Researcher: The site on this DUF1877 family protein from Corynebacterium mixes aromatic side chains, charges of both signs and an exposed strand edge. A binder has to cover the greasy parts while finding partners for the polar groups it buries. Ours is a 76-residue minibinder.

Target: MGIRYYAYPLHPDHYEAAAKDPRPFLSDDPLGDAWGLVPNGDGTSTMGGKAVPPMLYLDKCWPHLQRLTTTPLGGHSPAHALFAGEPTMLDGGVGWEGFSKALSPAEMKVIAEDLKDATLFDDRDAFEPTVIEDMPSELHYAQHYLEKAKDFAQEMSDKGLGAVYLIA

Starting binder: GFFFYDIEIYSEEEREELLRYIIEELEKAMAQGDQDTVEDLIEALLFYFGDELVIIQNPNGSLEIIFGGETYRIGN

The two are predicted to dock like this:
Amino acid sequence: MGIRYYAYPLHPDHYEAAAKDPRPFLSDDPLGDAWGLVPNGDGTSTMGGKAVPPMLYLDKCWPHLQRLTTTPLGGHSPAHALFAGEPTMLDGGVGWEGFSKALSPAEMKVIAEDLKDATLFDDRDAFEPTVIEDMPSELHYAQHYLEKAKDFAQEMSDKGLGAVYLIA
Amino acid sequence: GFFFYDIEIYSEEEREELLRYIIEELEKAMAQGDQDTVEDLIEALLFYFGDELVIIQNPNGSLEIIFGGETYRIGN
Repeated sequence: MGIRYYAYPLHPDHYEAAAKDPRPFLSDDPLGDAWGLVPNGDGTSTMGGKAVPPMLYLDKCWPHLQRLTTTPLGGHSPAHALFAGEPTMLDGGVGWEGFSKALSPAEMKVIAEDLKDATLFDDRDAFEPTVIEDMPSELHYAQHYLEKAKDFAQEMSDKGLGAVYLIA
Repeated sequence: GFFFYDIEIYSEEEREELLRYIIEELEKAMAQGDQDTVEDLIEALLFYFGDELVIIQNPNGSLEIIFGGETYRIGN
């Protein structure tokens, strides 16, 4: 299943507009951004050798972070706001409609503070061992992206920025 | 912490084996038109080797992977 998470910085002057409709503030090619895809001008594109634009990319890891931020009683920690939502599956089982949302600079400050001490190592029993021998364990994979989320939230907080995100 | 030991045990030989495995599976997935698997394998290349390789995507969708001075052509 190819449903991935992408987030971008949001200037506070744009928050009101993005809260009404986040779509104009999202990239046209979020996966290409995550992979650092840059057109070369001759019809080819390069990835893996260029700086990725400012963004948070969680690959398919986002459900692990939703679970991390959900309490045993079904409530949500403040950081859950960064990961909340799910795409709408289309009838006939073909494809989905993406979920998107804008977060204010104030929300990003609260999220950053809540994430500082978050860890997936207390959730180790929720992870299955990977069946691919040469890949990292799924726990380490998810923890890698949690650290990216911490860094992104801290950067937005430090700069007084909001965020816009897409699960698609 | 002890949770990170598995990733630290990869030798250069194990990394080369992983690279060849991913490239072989990518060739198969592209030939089968299995786009979800293609995307997953590109993700794995970038996750494990992103600092050490460059991927060029051609207009027809074929890939050239440049690693260690070698070029692997996939989907030609």

How do they fit together?

Modeller: The binder's second helix lies across the target's W35 and nearby charges, while its first strand pairs with the target's S45 and M47. All structures and binding changes here are computational predictions, not observations.

Researcher: The first candidate is Q57L, where the binder's strand makes a backbone hydrogen bond to the target's S45.

Modeller: Predicted affinity is essentially unchanged. Leucine keeps the bond, which presumably depends little on the side chain. We keep the starting design.

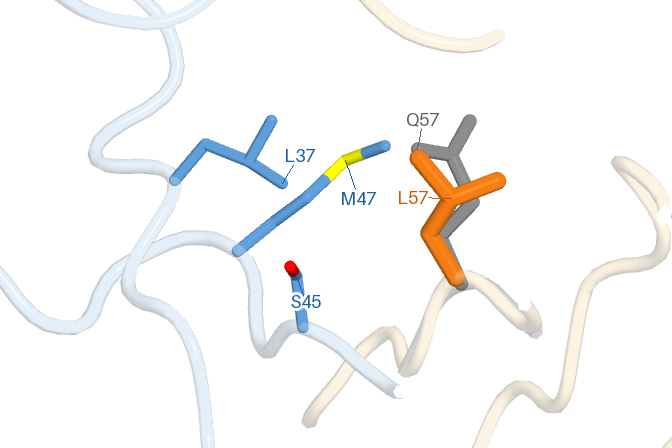
Q57L near the target's L37, S45 and M47, with the old side chain gray, the new one orange and target residues blue. These views use one predicted model apiece and draw its polar contacts as dashes; the text counts only contacts that most of the models share.

Researcher: What about E39M? This helix glutamate forms a salt bridge with the target's R4 and rests against L31 and W35.

Modeller: The modelled interface deteriorates. Methionine retains only W35, and the binder's E43 loses its hydrogen bond to the target's Y145. Giving up R4 and L31 with nothing in exchange is the likely cost.

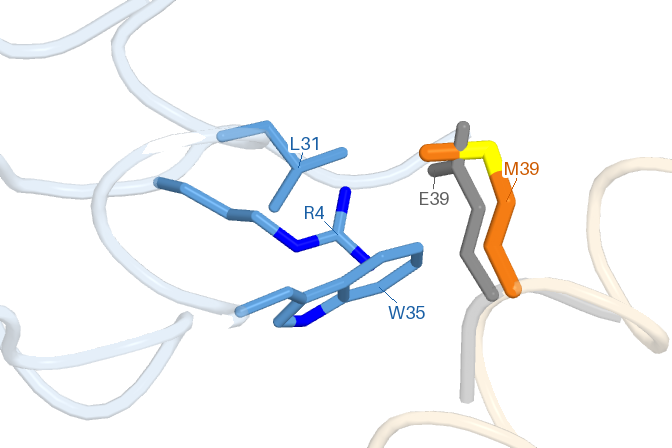
E39M with the target's R4, L31 and W35.

Researcher: L53F changes a binder loop residue that just grazes the target's G48.

Modeller: Computed binding goes down. Phenylalanine finds no lasting contact with the target, and so small a contact loss hardly explains the decline.

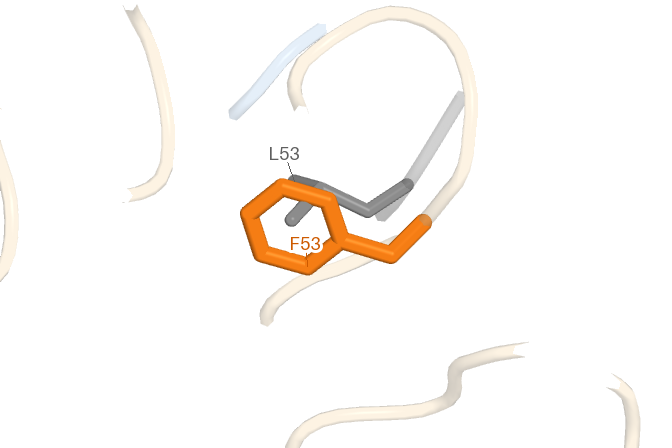
L53F, with no target residue close enough to draw.

Researcher: And E43T? This helix glutamate hydrogen-bonds to the target's W35, Y57 and Y145, and sits against Y57 and D59.

Modeller: Predicted affinity rises, making this the best design so far. Threonine keeps only the hydrogen bond to W35. The glutamate held its negative charge close to the target's negative D59, so relieving that repulsion probably outweighs the lost bonds. Later candidates carry T43.

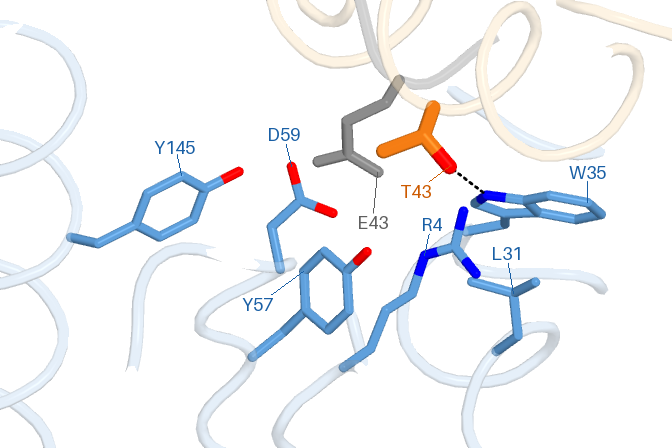
E43T among the target's R4, L31, W35, Y57, D59 and Y145.

Researcher: Next is D36N, on the same helix, where aspartate brushes the target's M1.

Modeller: Computed binding holds level, so D36 stays. Asparagine makes no stable contact, suggesting that the aspartate's charge contributes little from where it sits.

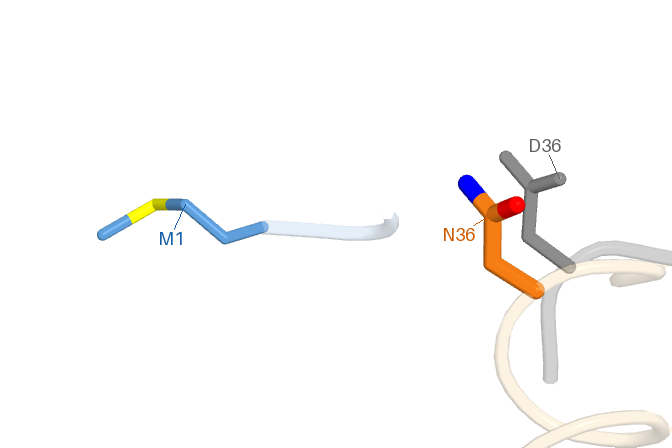
D36N beside the target's M1.

Researcher: Y5W enlarges a binder loop residue lying against the target's E138 and Y141.

Modeller: The modelled interface is no better or worse. Tryptophan settles on the target's P136 instead, and the binder's G50 gains a backbone hydrogen bond to the target's G49. It looks like an even trade, and Y5 remains.

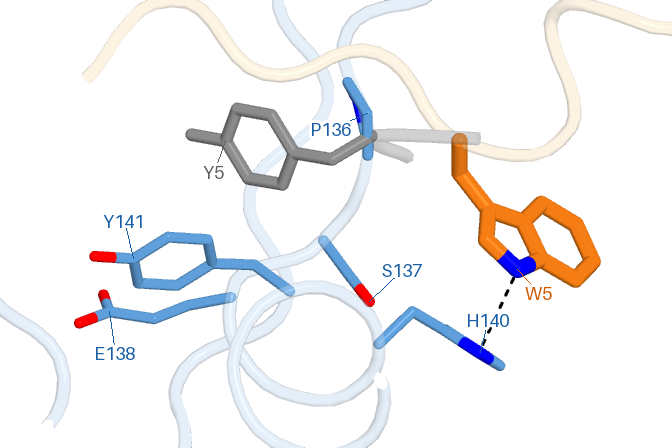
Y5W near the target's P136, S137, E138, H140 and Y141.

Researcher: What does I55F do? This strand isoleucine meets the target's M47 through both a backbone hydrogen bond and side-chain packing.

Modeller: Predicted affinity falls. Phenylalanine keeps both interactions, so the contacts don't explain it. Perhaps the compact, beta-branched isoleucine suits this strand position better.

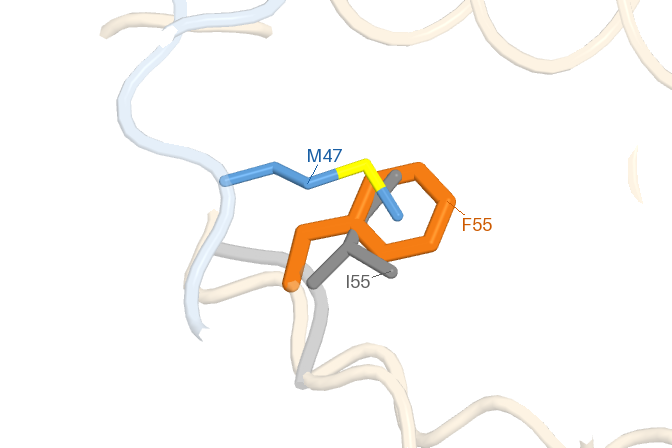
I55F against the target's M47.

Researcher: Consider L46K+L53M. The binder's helix residue L46 rests on the target's W35 and M47, while L53 now has no consistent contact.

Modeller: Computed binding goes down with this pair. Lysine stays on W35 and hydrogen-bonds to the backbones of the target's W35 and G49, but loses the packing on M47. The new methionine only skims the target's M47 and G48. A charge may be unwelcome on this greasy patch, though either replacement could be responsible.

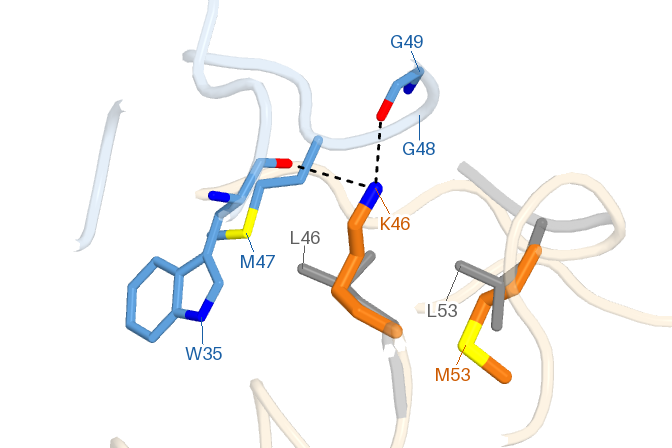
L46K+L53M with the target's W35, M47, G48 and G49.

Researcher: F47M replaces a binder helix residue that leans on the target's H144 and Y145.

Modeller: There is no real shift in predicted affinity. Methionine covers both residues, and the backbone bond from the binder's G50 to the target's G49 appears again. A flexible hydrophobic side chain seems able to stand in for the ring, but F47 is retained.

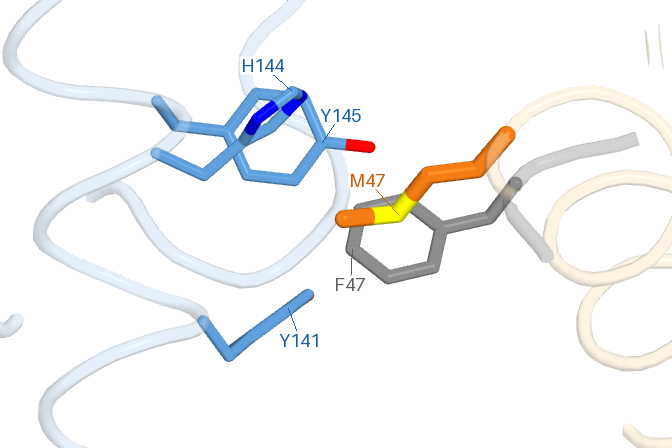
F47M near the target's Y141, H144 and Y145.

Researcher: How about F3S+D40W? The binder's F3, in a loop, has no regular partner, and its helix residue D40 forms salt bridges with the target's R4 and K60.

Modeller: The modelled interface deteriorates sharply. Tryptophan merely grazes R4. Serine brushes the target's F121, which the binder's F2 now lies against. Losing both salt bridges is the likeliest cause, although the replacements aren't separated.

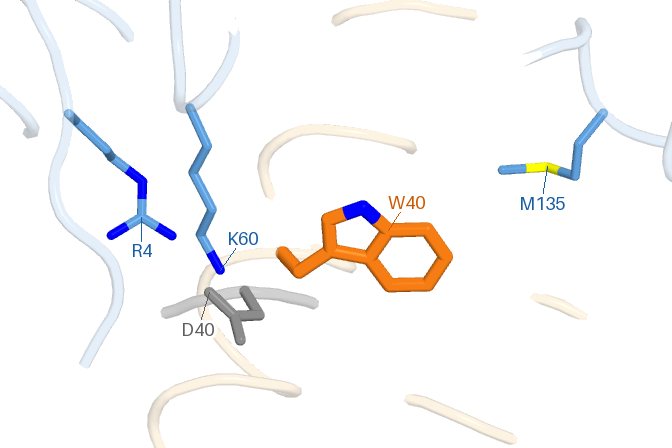
D40W with the target's R4, K60 and M135.

Researcher: F3Y adds a hydroxyl to that unpartnered binder phenylalanine.

Modeller: Computed binding stays about the same. Tyrosine makes only glancing contact with the target's H140, probably too little to matter, and is not adopted.

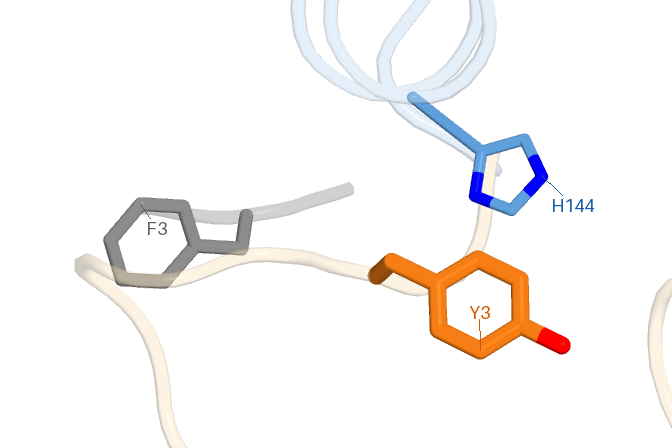
F3Y near the target's H144, with the old binder laid onto the new pose.

Researcher: Then F47I+I56M. The binder's F47 covers the target's H144 and Y145, and its strand residue I56 meets T44.

Modeller: Predicted affinity falls. The new methionine still meets T44, but isoleucine scarcely reaches H144 and Y145. Since methionine at binder position 47 kept those contacts and was tolerated, reach may matter there. I56M could also contribute.

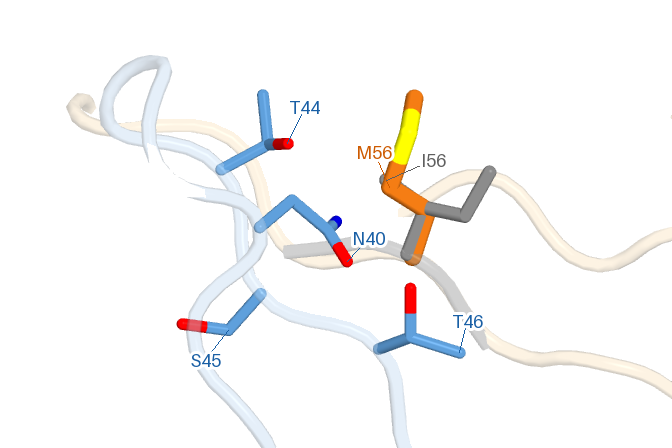
I56M with the target's N40, T44, S45 and T46.

Researcher: L53K puts a charge in the binder loop, where leucine has no steady hold on the target.

Modeller: Down goes computed binding, even though the binder's I42 gains packing on the target's M47. Lysine finds no partner either. Phenylalanine and methionine here also came with declines, the latter in a pair, so leucine may support the binder's own structure.

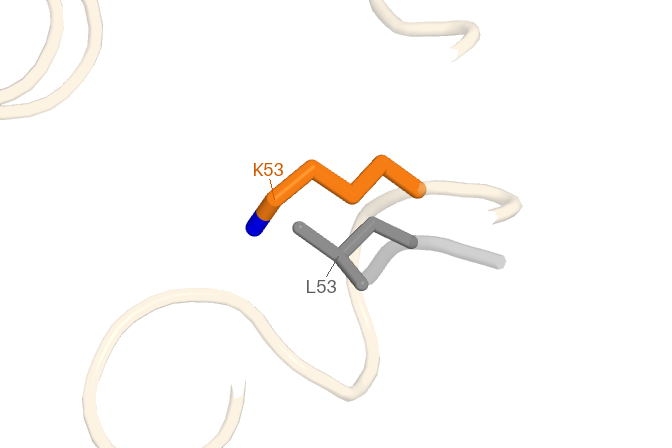
L53K, with no target residue near enough to show.

Researcher: What happens with Y5R+E39W? The binder's Y5 lies on the target's E138 and Y141, while E39 pairs with R4 and touches L31 and W35.

Modeller: Predicted affinity is level, and neither replacement is kept. Arginine skims the target's E133, M135 and S137, while tryptophan spreads over M1, R4, L31 and W35. The binder's F3 gains a backbone hydrogen bond to the target's S137, and its I42 meets the target's M47. Broad packing may offset the lost salt bridge, as methionine's did not, but the accompanying changes leave that uncertain.

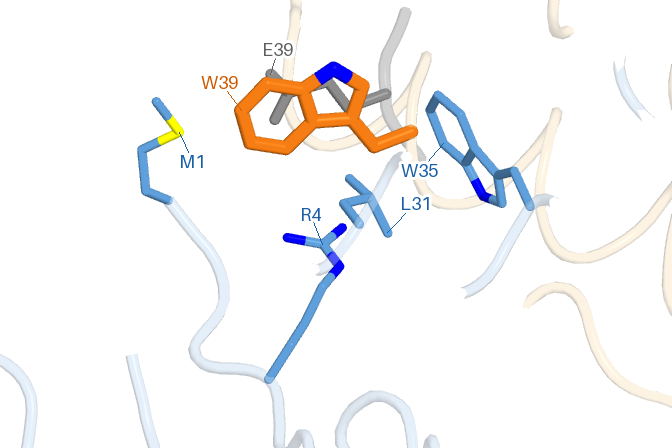
E39W among the target's M1, R4, L31 and W35.

Researcher: F3Y+F4G changes two neighbouring binder loop residues, neither in stable contact with the target.

Modeller: The modelled interface comes out much the same. Tyrosine now hydrogen-bonds to the target's D59 and lies on Y141, while glycine brushes P136, S137, H140 and Y141. The binder's I56 loses the target's T44. Glycine may let the loop rearrange, but with no net gain we keep both phenylalanines.

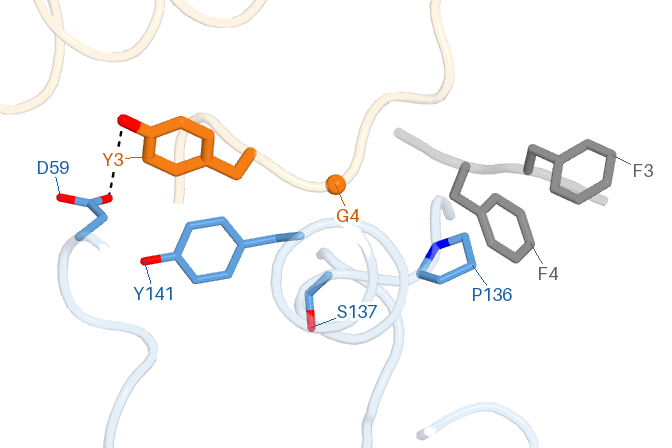
F3Y+F4G near the target's D59, P136, S137 and Y141, with the old binder laid onto the new pose.

Researcher: L63K is on the binder's second strand, where leucine lightly touches the target's M47.

Modeller: Computed binding is steady, and L63 stays. Lysine loses that contact, which was probably peripheral.

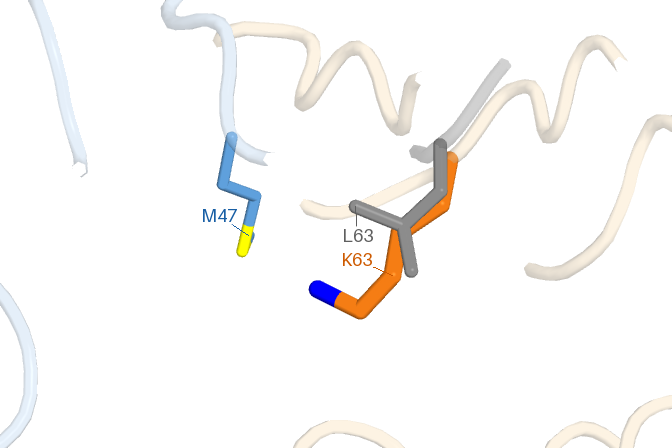
L63K near the target's M47.

Researcher: And D36E+L46F, both on the binder's helix? D36 grazes the target's M1, and L46 rests on W35 and M47.

Modeller: The modelled interface improves, and this becomes the best design so far. Glutamate, one carbon longer, reaches a salt bridge with the target's K60 and a hydrogen bond to the backbone of G2. Phenylalanine keeps W35 and M47 and extends over G48 and G49, where the absence of side chains plausibly leaves room for a ring. The binder's I56 loses the target's T44. Both replacements go forward, and neither can be credited alone.

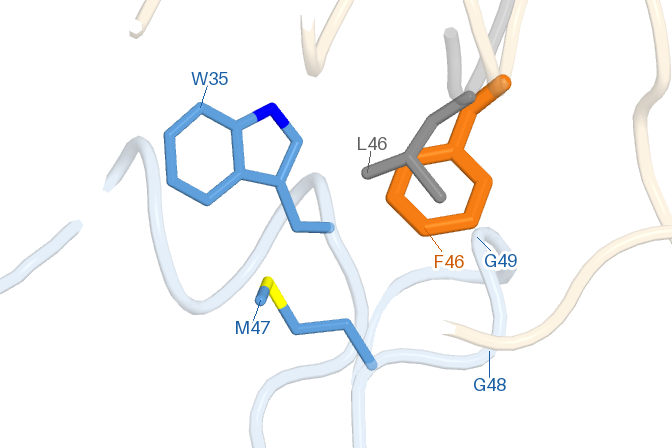
L46F with the target's W35, M47, G48 and G49.

Researcher: What of D40S+I42R? The binder's D40 bridges to the target's R4 and K60, and its helix neighbour I42 lies against W35.

Modeller: Predicted affinity falls steeply. No reliable bound arrangement emerges, so new contacts can't be described. Removing an acid beside two positive residues and replacing a hydrophobic contact with another positive charge could each do harm.

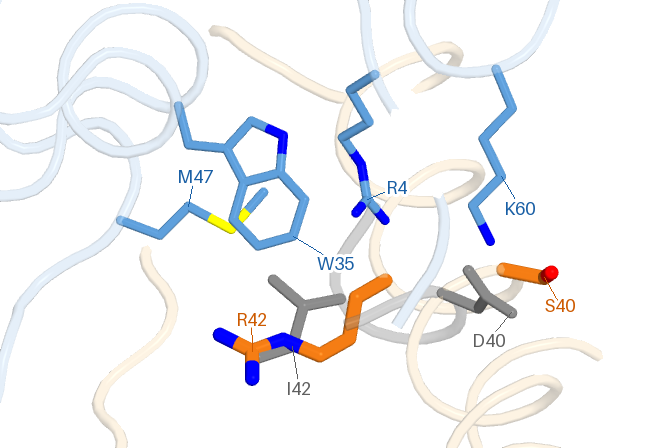
D40S+I42R with the target's R4, W35, M47 and K60.

Researcher: Which design comes out best overall?

Modeller: The one carrying D36E+E43T+L46F. Its predicted affinity is far above that of the start, and its interface is modelled with confidence.

Final binder: GFFFYDIEIYSEEEREELLRYIIEELEKAMAQGDQETVEDLITALFFYFGDELVIIQNPNGSLEIIFGGETYRIGN

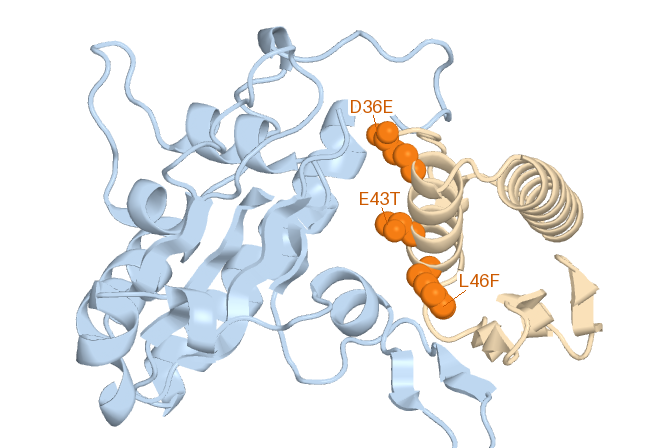
The final complex, with the target pale blue, the binder pale orange and side chains that differ from the start as orange spheres.

Researcher: So what does this target want from a binder?

Modeller: The predictions favor acids at binder positions 36, 39 and 40, facing the target's R4 and K60. Both candidates that lose D40 fare much worse, though each carries a second replacement. At position 43 they favor a small, neutral hydrogen-bonding residue such as threonine, which meets the target's W35 without putting an acid beside D59.

Hydrophobic side chains carry much of the rest. The binder's I42 and F46 cover the target's W35, with F46 extending over M47 and the adjoining glycines. Binder position 47 appears to need the reach of phenylalanine or methionine to meet the target's H144 and Y145. Binder positions 55 and 57 pair through their backbones with the target's strand, with isoleucine preferred over phenylalanine at 55.

The predictions argue against replacing the binder's L53, despite its lack of contacts, and more tentatively against positive charges at positions 42 and 46. Changes confined to the binder's N-terminal loop shift contacts without raising computed binding.